# Shaping a nanobody against an anti-sigma factor antagonist

How does a binder hold on to a surface that is both oily and charged? The site on this target, an anti-sigma factor antagonist from Mycolicibacterium, is mostly helical, with leucines lying among glutamates and an arginine. Covering it means burying nonpolar groups while leaving the charges either partnered or in water.

Target sequence: MPRDLLTTRVRRLAGDITVLSVDGEIDLATAGILDAAVADATATASHAVVVDLTGVDFMGSAGLRILAQTHERLVPTTFVVVTDRAATRRPIEVTGLTELFSTFATLDAALAAVRRDPDDS

Starting binder, a 116-residue nanobody: QVQLVESGGGLVRTGGSLRLSCAASGSIFPIKILKWYRQAPGLQREWIATILKSGAAFYASSVEGRFTGSRENEETVYLYLNNLEPEDTAVYYCEVRFTGSSEDYWGQGTQVTVSS

This is the structural model for those sequences.
């Protein structure tokens, strides 16, 4: 079933930046896939972690929980989220998660922001 | 002068429940972010919950399903501790950031002791 599919891809970029790209729907049925992908992506220490949600068509409360828990686990490592579609942007804004971690409309904006971290020397 | 007062701790038996509160006074700005931490004897302080201005709440895996945070009003946040176990014994602290501030404030803590 298409709604049972969530796919993820990890990229390790220059400057010790990890990008986790997510495609599909994040709900109770797929939350375990996202949780495992985040754990795998962050198992190797990085200067910054970027979660790219531009391919996500729906994000329920399980996704919001995973983002919040991941941020708290990674402190003080830089953690940012790329979100543009209303399906992901609106829930993040309404819950106030933008107070915990920065969000960006594009991956390029997120990457530009994290490369100026003090450890990026 | 901003003051944070945690309260509601005490001695309970395994399986018991408590309600902790964190009340802010002396600030004209509402609470933006409230976090609960706990510190058991000999251990590092552990994050357990974050309650946002919206009322949205997020929990550490160790307490999810048993603890519930809720926002009473602009100045007071509760943490309901249910189905308590001896390993929940700790001093519980709130950390608050107010709207318009970049500084965090801490309370002095409230002791929770769970007996067998």
């Amino acid at each position: 079933m298409p709604r049972d599919l969530l796919t993820t891809r990890v990229r390790r970029l220059a400057g010790d930046i990890t990008v986790l790209s997510v495609d599909g729907e994040i709900d109770l049925a797929t939350a375990g896939i996202l949780d495992a992908a985040v754990a795998d992506a962050t198992a190797t220490a990085s200067h910054a972690v970027v979660v790219d949600l531009t391919g996500v068509d729906f994000m329920g409360s399980a996704g919001l929980r995973i983002l919040a828990q991941t941020h708290e686990r990674l402190v003080p490592t830089t953690f940012v989220v790329v979100t543009d579609r209303a399906a992901t942007r609106r829930p993040i804004e309404v819950t106030g998660l933008t107070e915990l971690f920065s969000t960006f409309a594009t991956l390029d904006a997120a990457l530009a922001a994290v490369r100026r971290d003090p450890d990026d020397s | 002068q901003v003051q944070l007062v945690e309260s509601g701790g005490g001695l309970v038996r395994t399986g018991g429940s408590l309600r902790l509160s964190c009340a802010a006074s002396g600030s004209i700005f509402p609470i933006k972010i409230l976090k609960w931490y706990r510190q058991a004897p000999g251990l590092q302080r552990e994050w357990i919950a974050t309650i946002l201005k919206s009322g949205a709440a997020f929990y550490a895996s160790s307490v999810e399903g048993r603890f519930t945070g809720s926002r009473e009003n602009e100045e007071t946040v509760y943490l309901y501790l249910n189905n308590l176990e001896p390993e929940d014994t700790a001093v519980y602290y709130c950390e608050v950031r107010f709207t318009g501030s970049s500084e965090d404030y801490w309370g002095q803590g409230t002791q929770v002791t769970v007996s067998s």

Residues are numbered sequentially along each chain, rather than by an antibody convention. Every structure and outcome here is computed, with nothing measured in a lab. Each trial mutates the current lead, meaning the best design so far, and is compared with it.

## Trial 1

Do Ser54→Tyr, Phe58→Arg and Tyr59→Thr, all in the binder's CDR2 loop, improve binding?

Result: No, predicted binding is far worse, and no reliable pose emerges. In the starting design, Ser54 hydrogen-bonds to the backbone of target Thr95, Phe58 rests against target Leu64, Arg65, Ala68 and Leu97, and Tyr59's backbone bonds to target Gln69. Arginine brings charge to a largely oily patch, a plausible problem, though the three mutations cannot be separated.

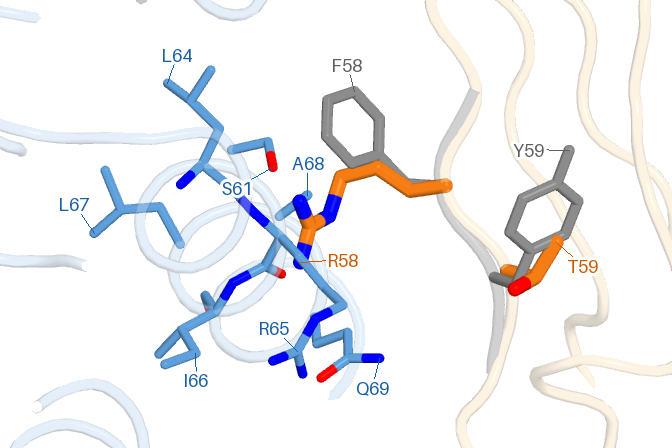
Phe58→Arg and Tyr59→Thr overlaid on the earlier pose near target Leu64, Arg65, Ala68 and Gln69, with old side chains gray, new ones orange and target residues blue. The close-ups each come from a single predicted structure, whose polar contacts are dashed; the description keeps to bonds found in a majority of the models.

## Trial 2

What is the expected outcome of Leu52→Val in CDR2?

Result: Probably greatly diminished binding, with no dependable pose. The binder's Leu52 nestles against target Gly96, Leu97 and Leu100. Valine is also nonpolar, but it is shorter and branches nearer the backbone, so it may fail to fill that space.

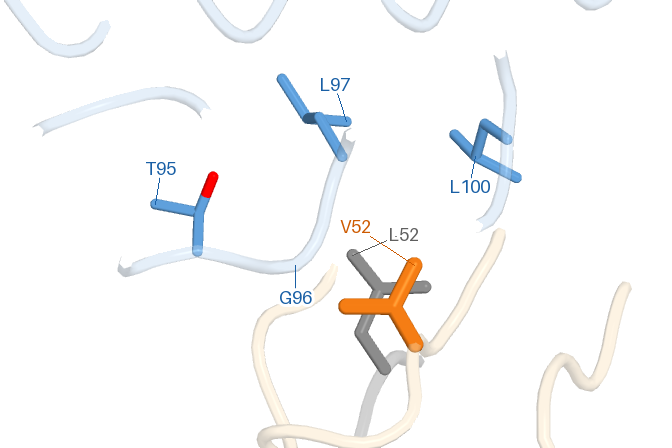
Leu52→Val beside target Gly96, Leu97 and Leu100.

## Trial 3

How do Ile33→Leu and Lys35→Arg in CDR1, with Ala56→Lys in CDR2, change binding?

Result: They erode predicted binding. Arg35 keeps Lys35's salt bridge to target Glu72 and adds packing there. However, Leu33 only grazes target Glu99, and Lys56 only grazes target Thr95, where their predecessors sat snugly.

The effects spread. Binder Lys32 loses its salt bridge and packing with Glu99, and binder Thr50 trades packing on target Leu100 for Glu72. New Glu99 contacts from binder Leu52 and the Lys53 backbone apparently fail to compensate.

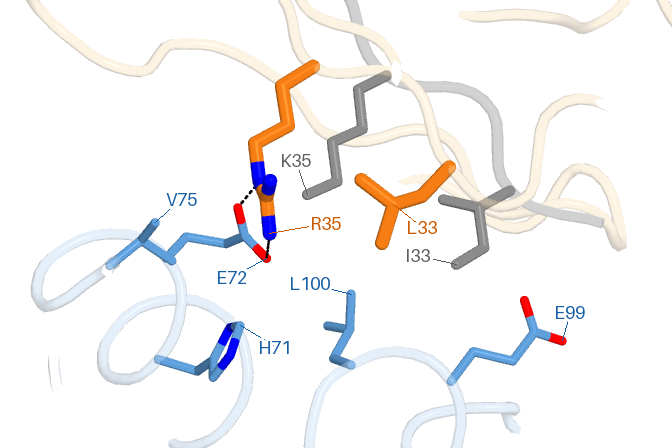
Lys35→Arg and Ile33→Leu near target Glu72, Glu99 and Leu100.

## Trial 4

Does Tyr59→Met in CDR2 compromise binding?

Result: No, it is a predicted improvement, and this variant becomes the current lead. Binder position 59 hydrogen-bonds to target Gln69 through its backbone, so the bond survives the swap from an aromatic ring to a flexible chain. The contacts do not explain the gain.

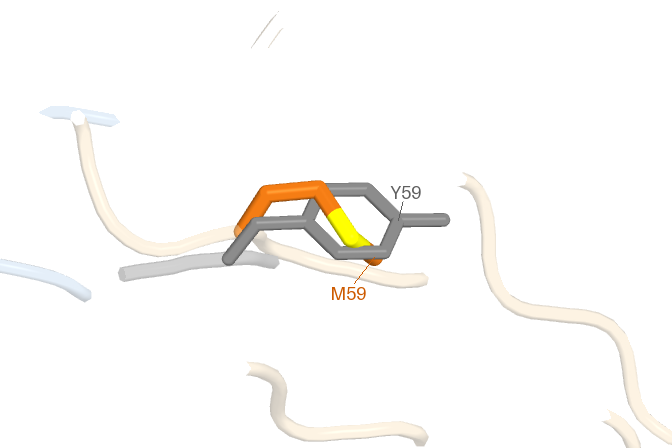
Tyr59→Met, with no target residue close enough to draw.

## Trial 5

Will a variant with Thr50→Ile, Ser54→Leu and Phe58→Asn in CDR2 bind worse?

Result: Yes, far worse by prediction, with no trustworthy placement. The binder's Thr50 hydrogen-bonds to target Glu72 and touches Leu100. Isoleucine at 50 and leucine at 54 lack the hydroxyls of the originals, while asparagine offers a small polar group in place of Phe58's broad ring. Any of these could contribute.

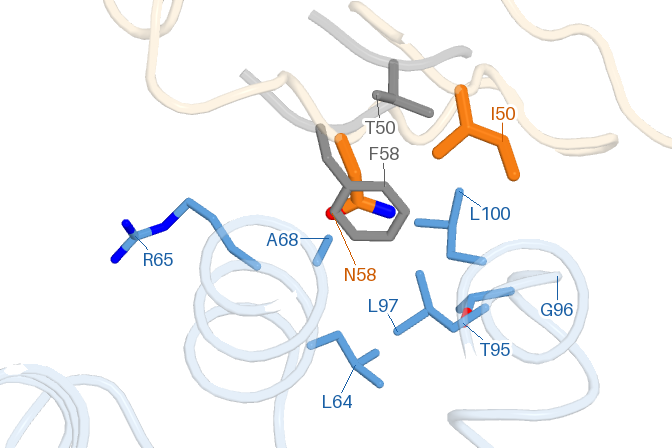
Phe58→Asn and Thr50→Ile near target Leu64, Ala68, Leu97 and Leu100.

## Trial 6

With Lys32→Arg in CDR1, Thr50→Val in CDR2 and Thr99→Val in CDR3, is binding tightened or loosened?

Result: Tightened, according to the prediction, and the current lead takes on all three. Arg32 preserves the salt bridge and packing with target Glu99. Val50 gives up the hydrogen bond to target Glu72 but still contacts Leu100, an oily neighbour that may suit it. The binder's own residue 99 makes no steady contact before or after. No single mutation earns the credit, but the bond from position 50 appears dispensable.

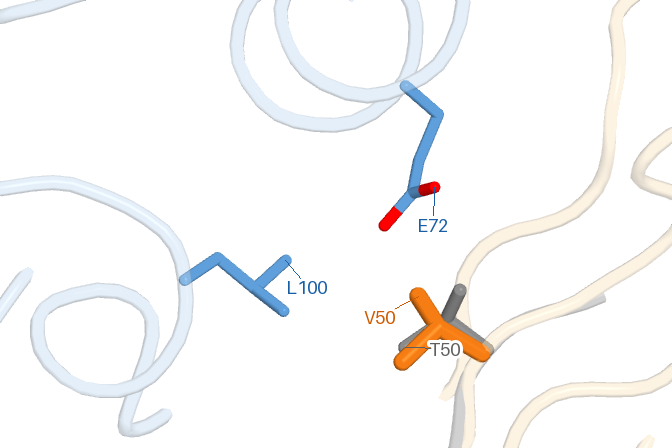
Thr50→Val beside target Glu72 and Leu100.

## Trial 7

Do Arg32→Tyr, Val50→Asp and Leu52→Gly make the binder bind better?

Result: No, modelled binding falls sharply and the pose becomes uncertain. Tyrosine cannot form Arg32's salt bridge with target Glu99. Aspartate puts a negative charge where Val50 meets target Leu100, near the acidic Glu72, and glycine removes Leu52's side chain altogether. Each is a plausible cause.

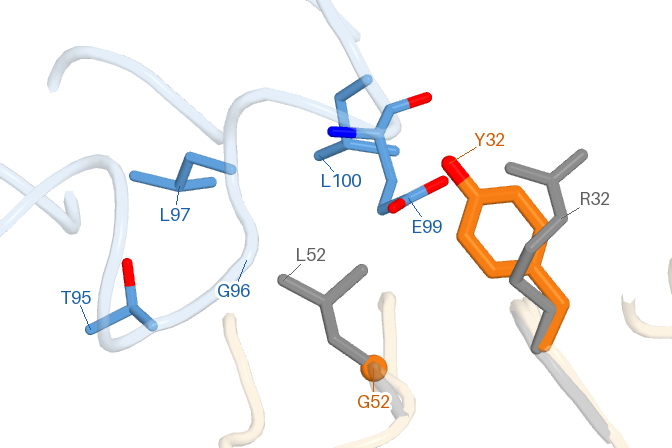
Arg32→Tyr and Leu52→Gly overlaid on the earlier pose near target Leu97, Glu99 and Leu100.

## Trial 8

What should we expect from Arg32→Gly, Lys35→Glu and Leu52→Val?

Result: Probably much weaker binding, with no convincing pose. The current lead pairs Arg32 with target Glu99 and Lys35 with target Glu72. This variant removes the first positive charge and reverses the second, which could repel Glu72. Yet Leu52→Val was very damaging alone in trial 2, so the cost of the charge changes is unknown.

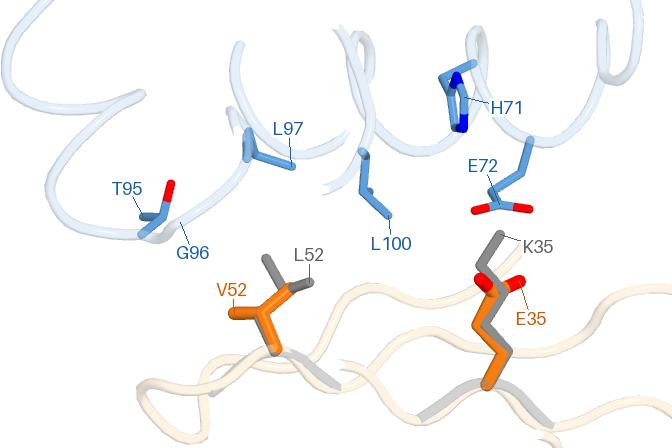
Leu52→Val and Lys35→Glu overlaid on the earlier pose near target Glu72, Leu97 and Leu100.

## Trial 9

How does Ser54→Leu on its own change binding?

Result: It erodes binding in the model. The binder's Ser54 hydrogen-bonds to the backbone of target Thr95, whereas Leu54 merely brushes target Glu93, Val94 and Gly96. Loose nonpolar contact seems a poor exchange for a well-placed hydroxyl.

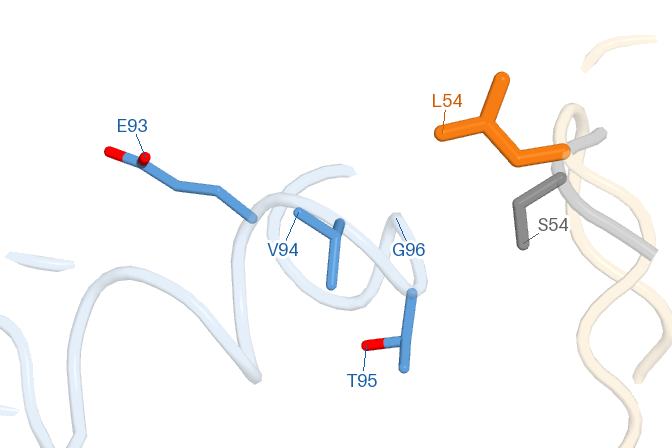
Ser54→Leu beside target Glu93, Val94, Thr95 and Gly96.

## Trial 10

Does Leu52→Asp compromise binding relative to the current lead?

Result: Yes, severely in the prediction, which finds no reliable pose. Aspartate branches at the same point as leucine, but burying its charge against target Gly96, Leu97 and Leu100 would be costly. Together with the valine result, this suggests that binder position 52 needs both reach and nonpolar character.

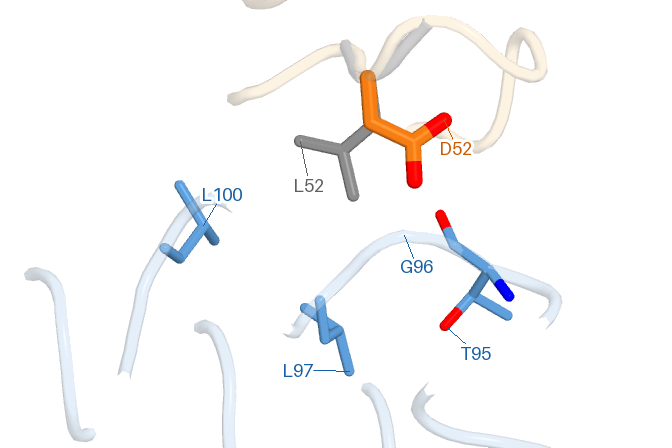
Leu52→Asp overlaid on the earlier pose beside target Gly96, Leu97 and Leu100.

## Trial 11

Is the Phe58→Lys variant going to bind worse?

Result: Yes, predicted binding is much worse, and the binder has no settled position. In the current lead, Phe58 spreads across target Leu64, Arg65, Ala68, Thr95 and Leu97. Lysine's narrow chain probably cannot cover that surface, and its positive charge would sit near Arg65.

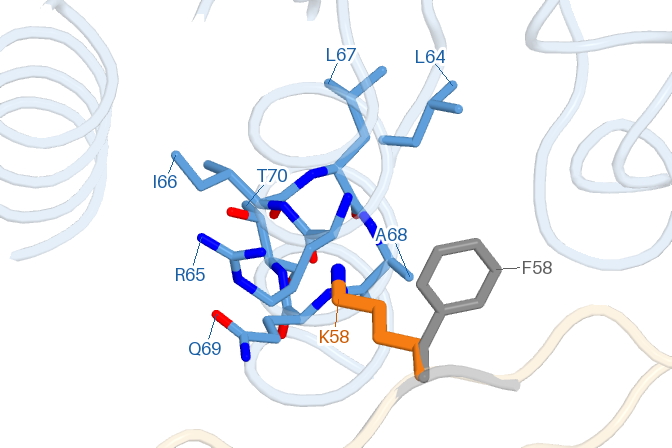
Phe58→Lys overlaid on the earlier pose near target Leu64, Arg65 and Ala68.

## Trial 12

Do Ser54→Val, Phe58→Asp and Met59→Asn tighten or loosen binding?

Result: They are predicted to loosen it greatly, leaving no credible pose. Valine lacks Ser54's hydroxyl for target Thr95, while asparagine could in principle keep Met59's backbone bond to target Gln69. Aspartate might attract target Arg65, but it sacrifices the ring that covers the nearby leucines. That loss is a likely contributor, though it is not isolated here.

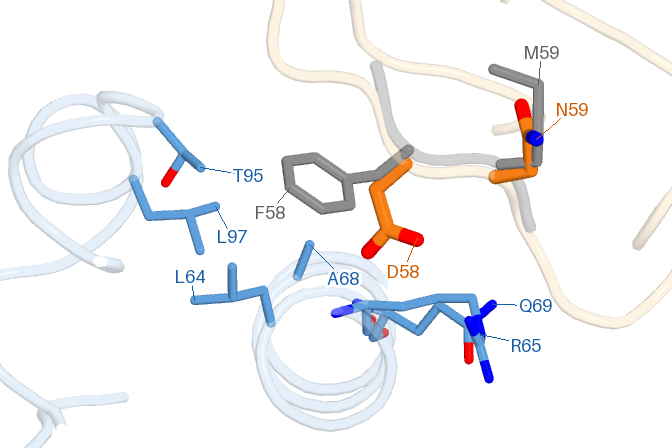
Phe58→Asp and Met59→Asn overlaid on the earlier pose near target Leu64, Arg65, Gln69 and Leu97.

## Trial 13

Does Ser54→Asp make the binder bind better?

Result: No, computed binding is far worse. The hydrogen bond to target Thr95's backbone disappears, and Asp54 makes no lasting target contact. Aspartate is fairly small and polar, but unlike serine its charged side chain cannot donate a hydrogen bond. That charge may also explain why it costs more than leucine did.

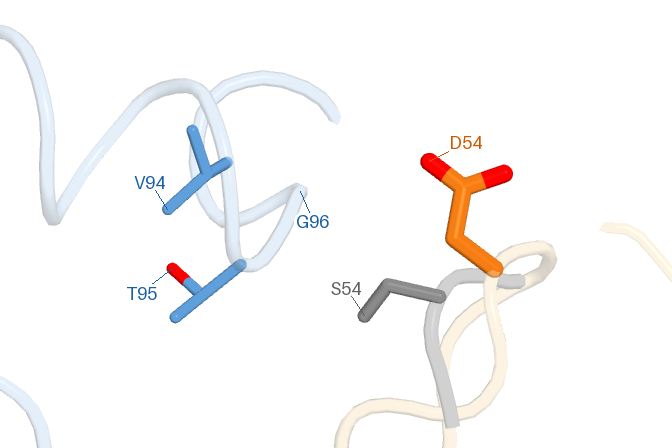
Ser54→Asp beside target Val94, Thr95 and Gly96.

## Trial 14

What is the expected outcome of Ile28→Thr in CDR1, with Ser102→Asn and Asp104→Ser in CDR3?

Result: Probably improved binding, and all three pass into the current lead. None of these binder positions touches the target steadily, before or after, so contacts offer no explanation. A change in loop shape, or one less negative charge on a binder approaching glutamates, might help indirectly.

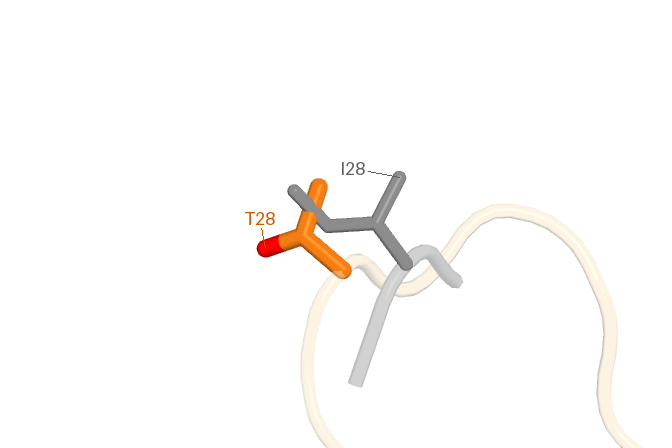
Ile28→Thr, with no target residue near enough to show.

## Trial 15

How do Lys35→Gly, Leu52→Gly and Ser54→Met change binding?

Result: They erode predicted binding drastically, and no firm pose remains. The glycines remove the salt bridge to target Glu72 and the packing against target Gly96, Leu97 and Leu100. Methionine has no hydroxyl to offer target Thr95. With so much changed together, the loss cannot be apportioned.

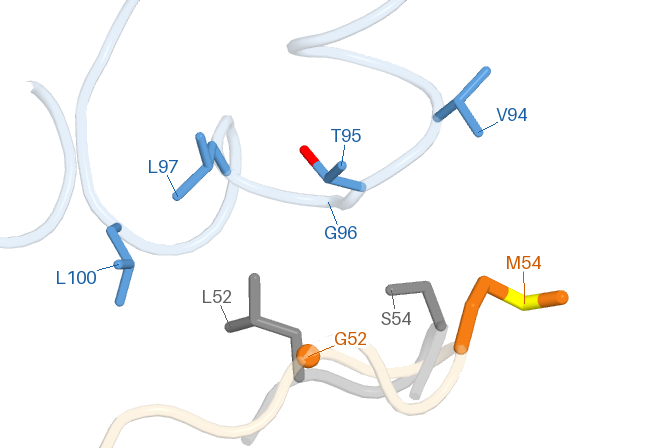
Leu52→Gly and Ser54→Met overlaid on the earlier pose near target Thr95, Gly96, Leu97 and Leu100.

## Trial 16

Does Ser54→Thr compromise binding?

Result: No, it roughly matches the current lead in predicted binding, and the lead keeps serine. Thr54 both packs against target Thr95 and hydrogen-bonds to its backbone, just as Ser54 does. Set beside leucine and aspartate, this points to a small hydroxyl-bearing side chain as the useful feature.

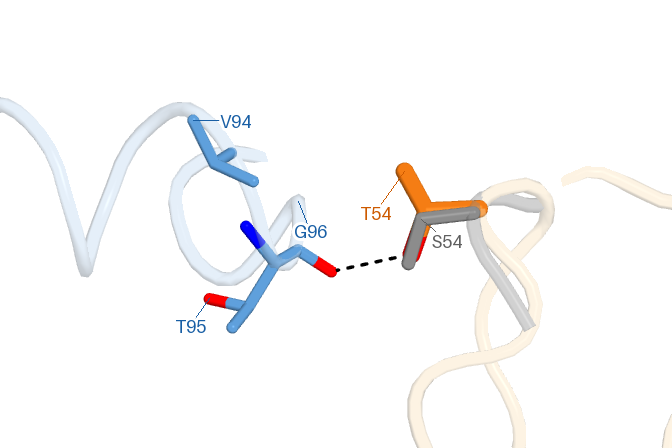
Ser54→Thr beside target Val94, Thr95 and Gly96.

## Trial 17

Will the Phe58→Tyr variant bind worse?

Result: Yes, it is predicted to bind worse, so phenylalanine stays. Tyr58 still lies against target Leu64, Arg65, Ala68 and Leu97, but loses the contact with Thr95. Keeping the ring may be why the penalty is milder than with lysine, while the added hydroxyl may fit poorly on this largely nonpolar patch.

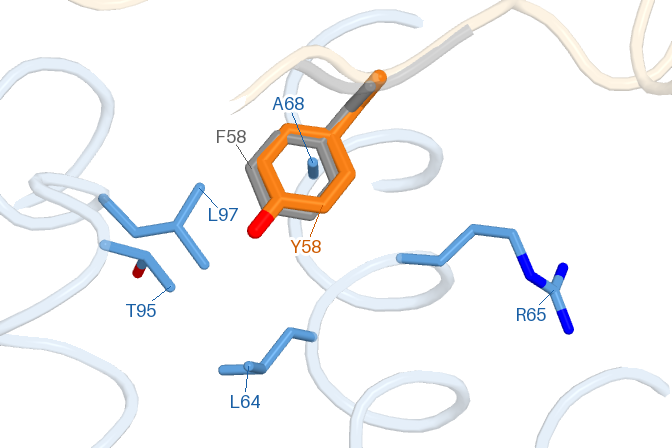
Phe58→Tyr among target Leu64, Arg65, Ala68, Thr95 and Leu97.

## What this target asks of a binder

The best design is the lead from trial 14, which carries Ile28→Thr, Lys32→Arg, Thr50→Val, Tyr59→Met, Thr99→Val, Ser102→Asn and Asp104→Ser. Its interface is modelled with confidence, and it is predicted to bind far better than the starting design.

Final sequence: QVQLVESGGGLVRTGGSLRLSCAASGSTFPIRILKWYRQAPGLQREWIAVILKSGAAFMASSVEGRFTGSRENEETVYLYLNNLEPEDTAVYYCEVRFVGSNESYWGQGTQVTVSS

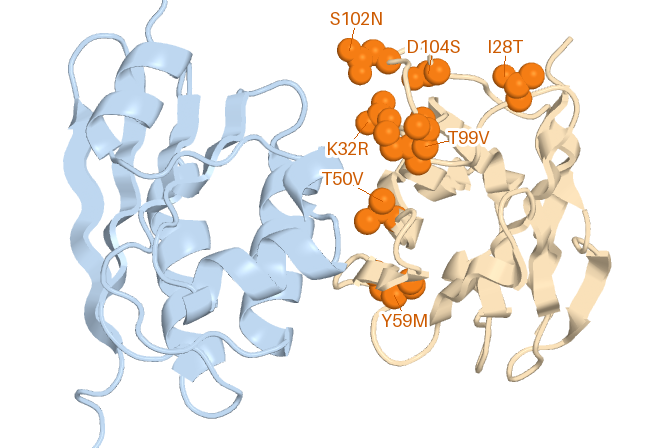
The whole final complex, with the target pale blue, the binder pale orange and side chains that differ from the start as orange spheres.

The predictions favor an interface carried mainly by the binder's CDR2: leucine at 52 against target Gly96, Leu97 and Leu100, phenylalanine at 58 across the patch around target Leu64 and Ala68, and serine or threonine at 54 for the backbone of target Thr95. Val50 adds contact with Leu100, and Ala56 with Thr95. Position 59 bonds to target Gln69 through its backbone, with methionine preferred to tyrosine.

Around this core, the favored designs keep positive residues at binder positions 32 and 35, facing target Glu99 and Glu72, although neither position was tested alone. Binder Ile33 packs against Glu99 and Leu100. In the framework, which was never mutated, Trp47 meets target Gln69 and Glu72, and Glu64 pairs with target Arg65 and Gln69.

The predictions argue against charge at binder positions 52, 54 and 58, against shortening Leu52, and against losing the hydroxyl at 54 or adding one at 58. They favor keeping those contacts intact while varying the positions around them.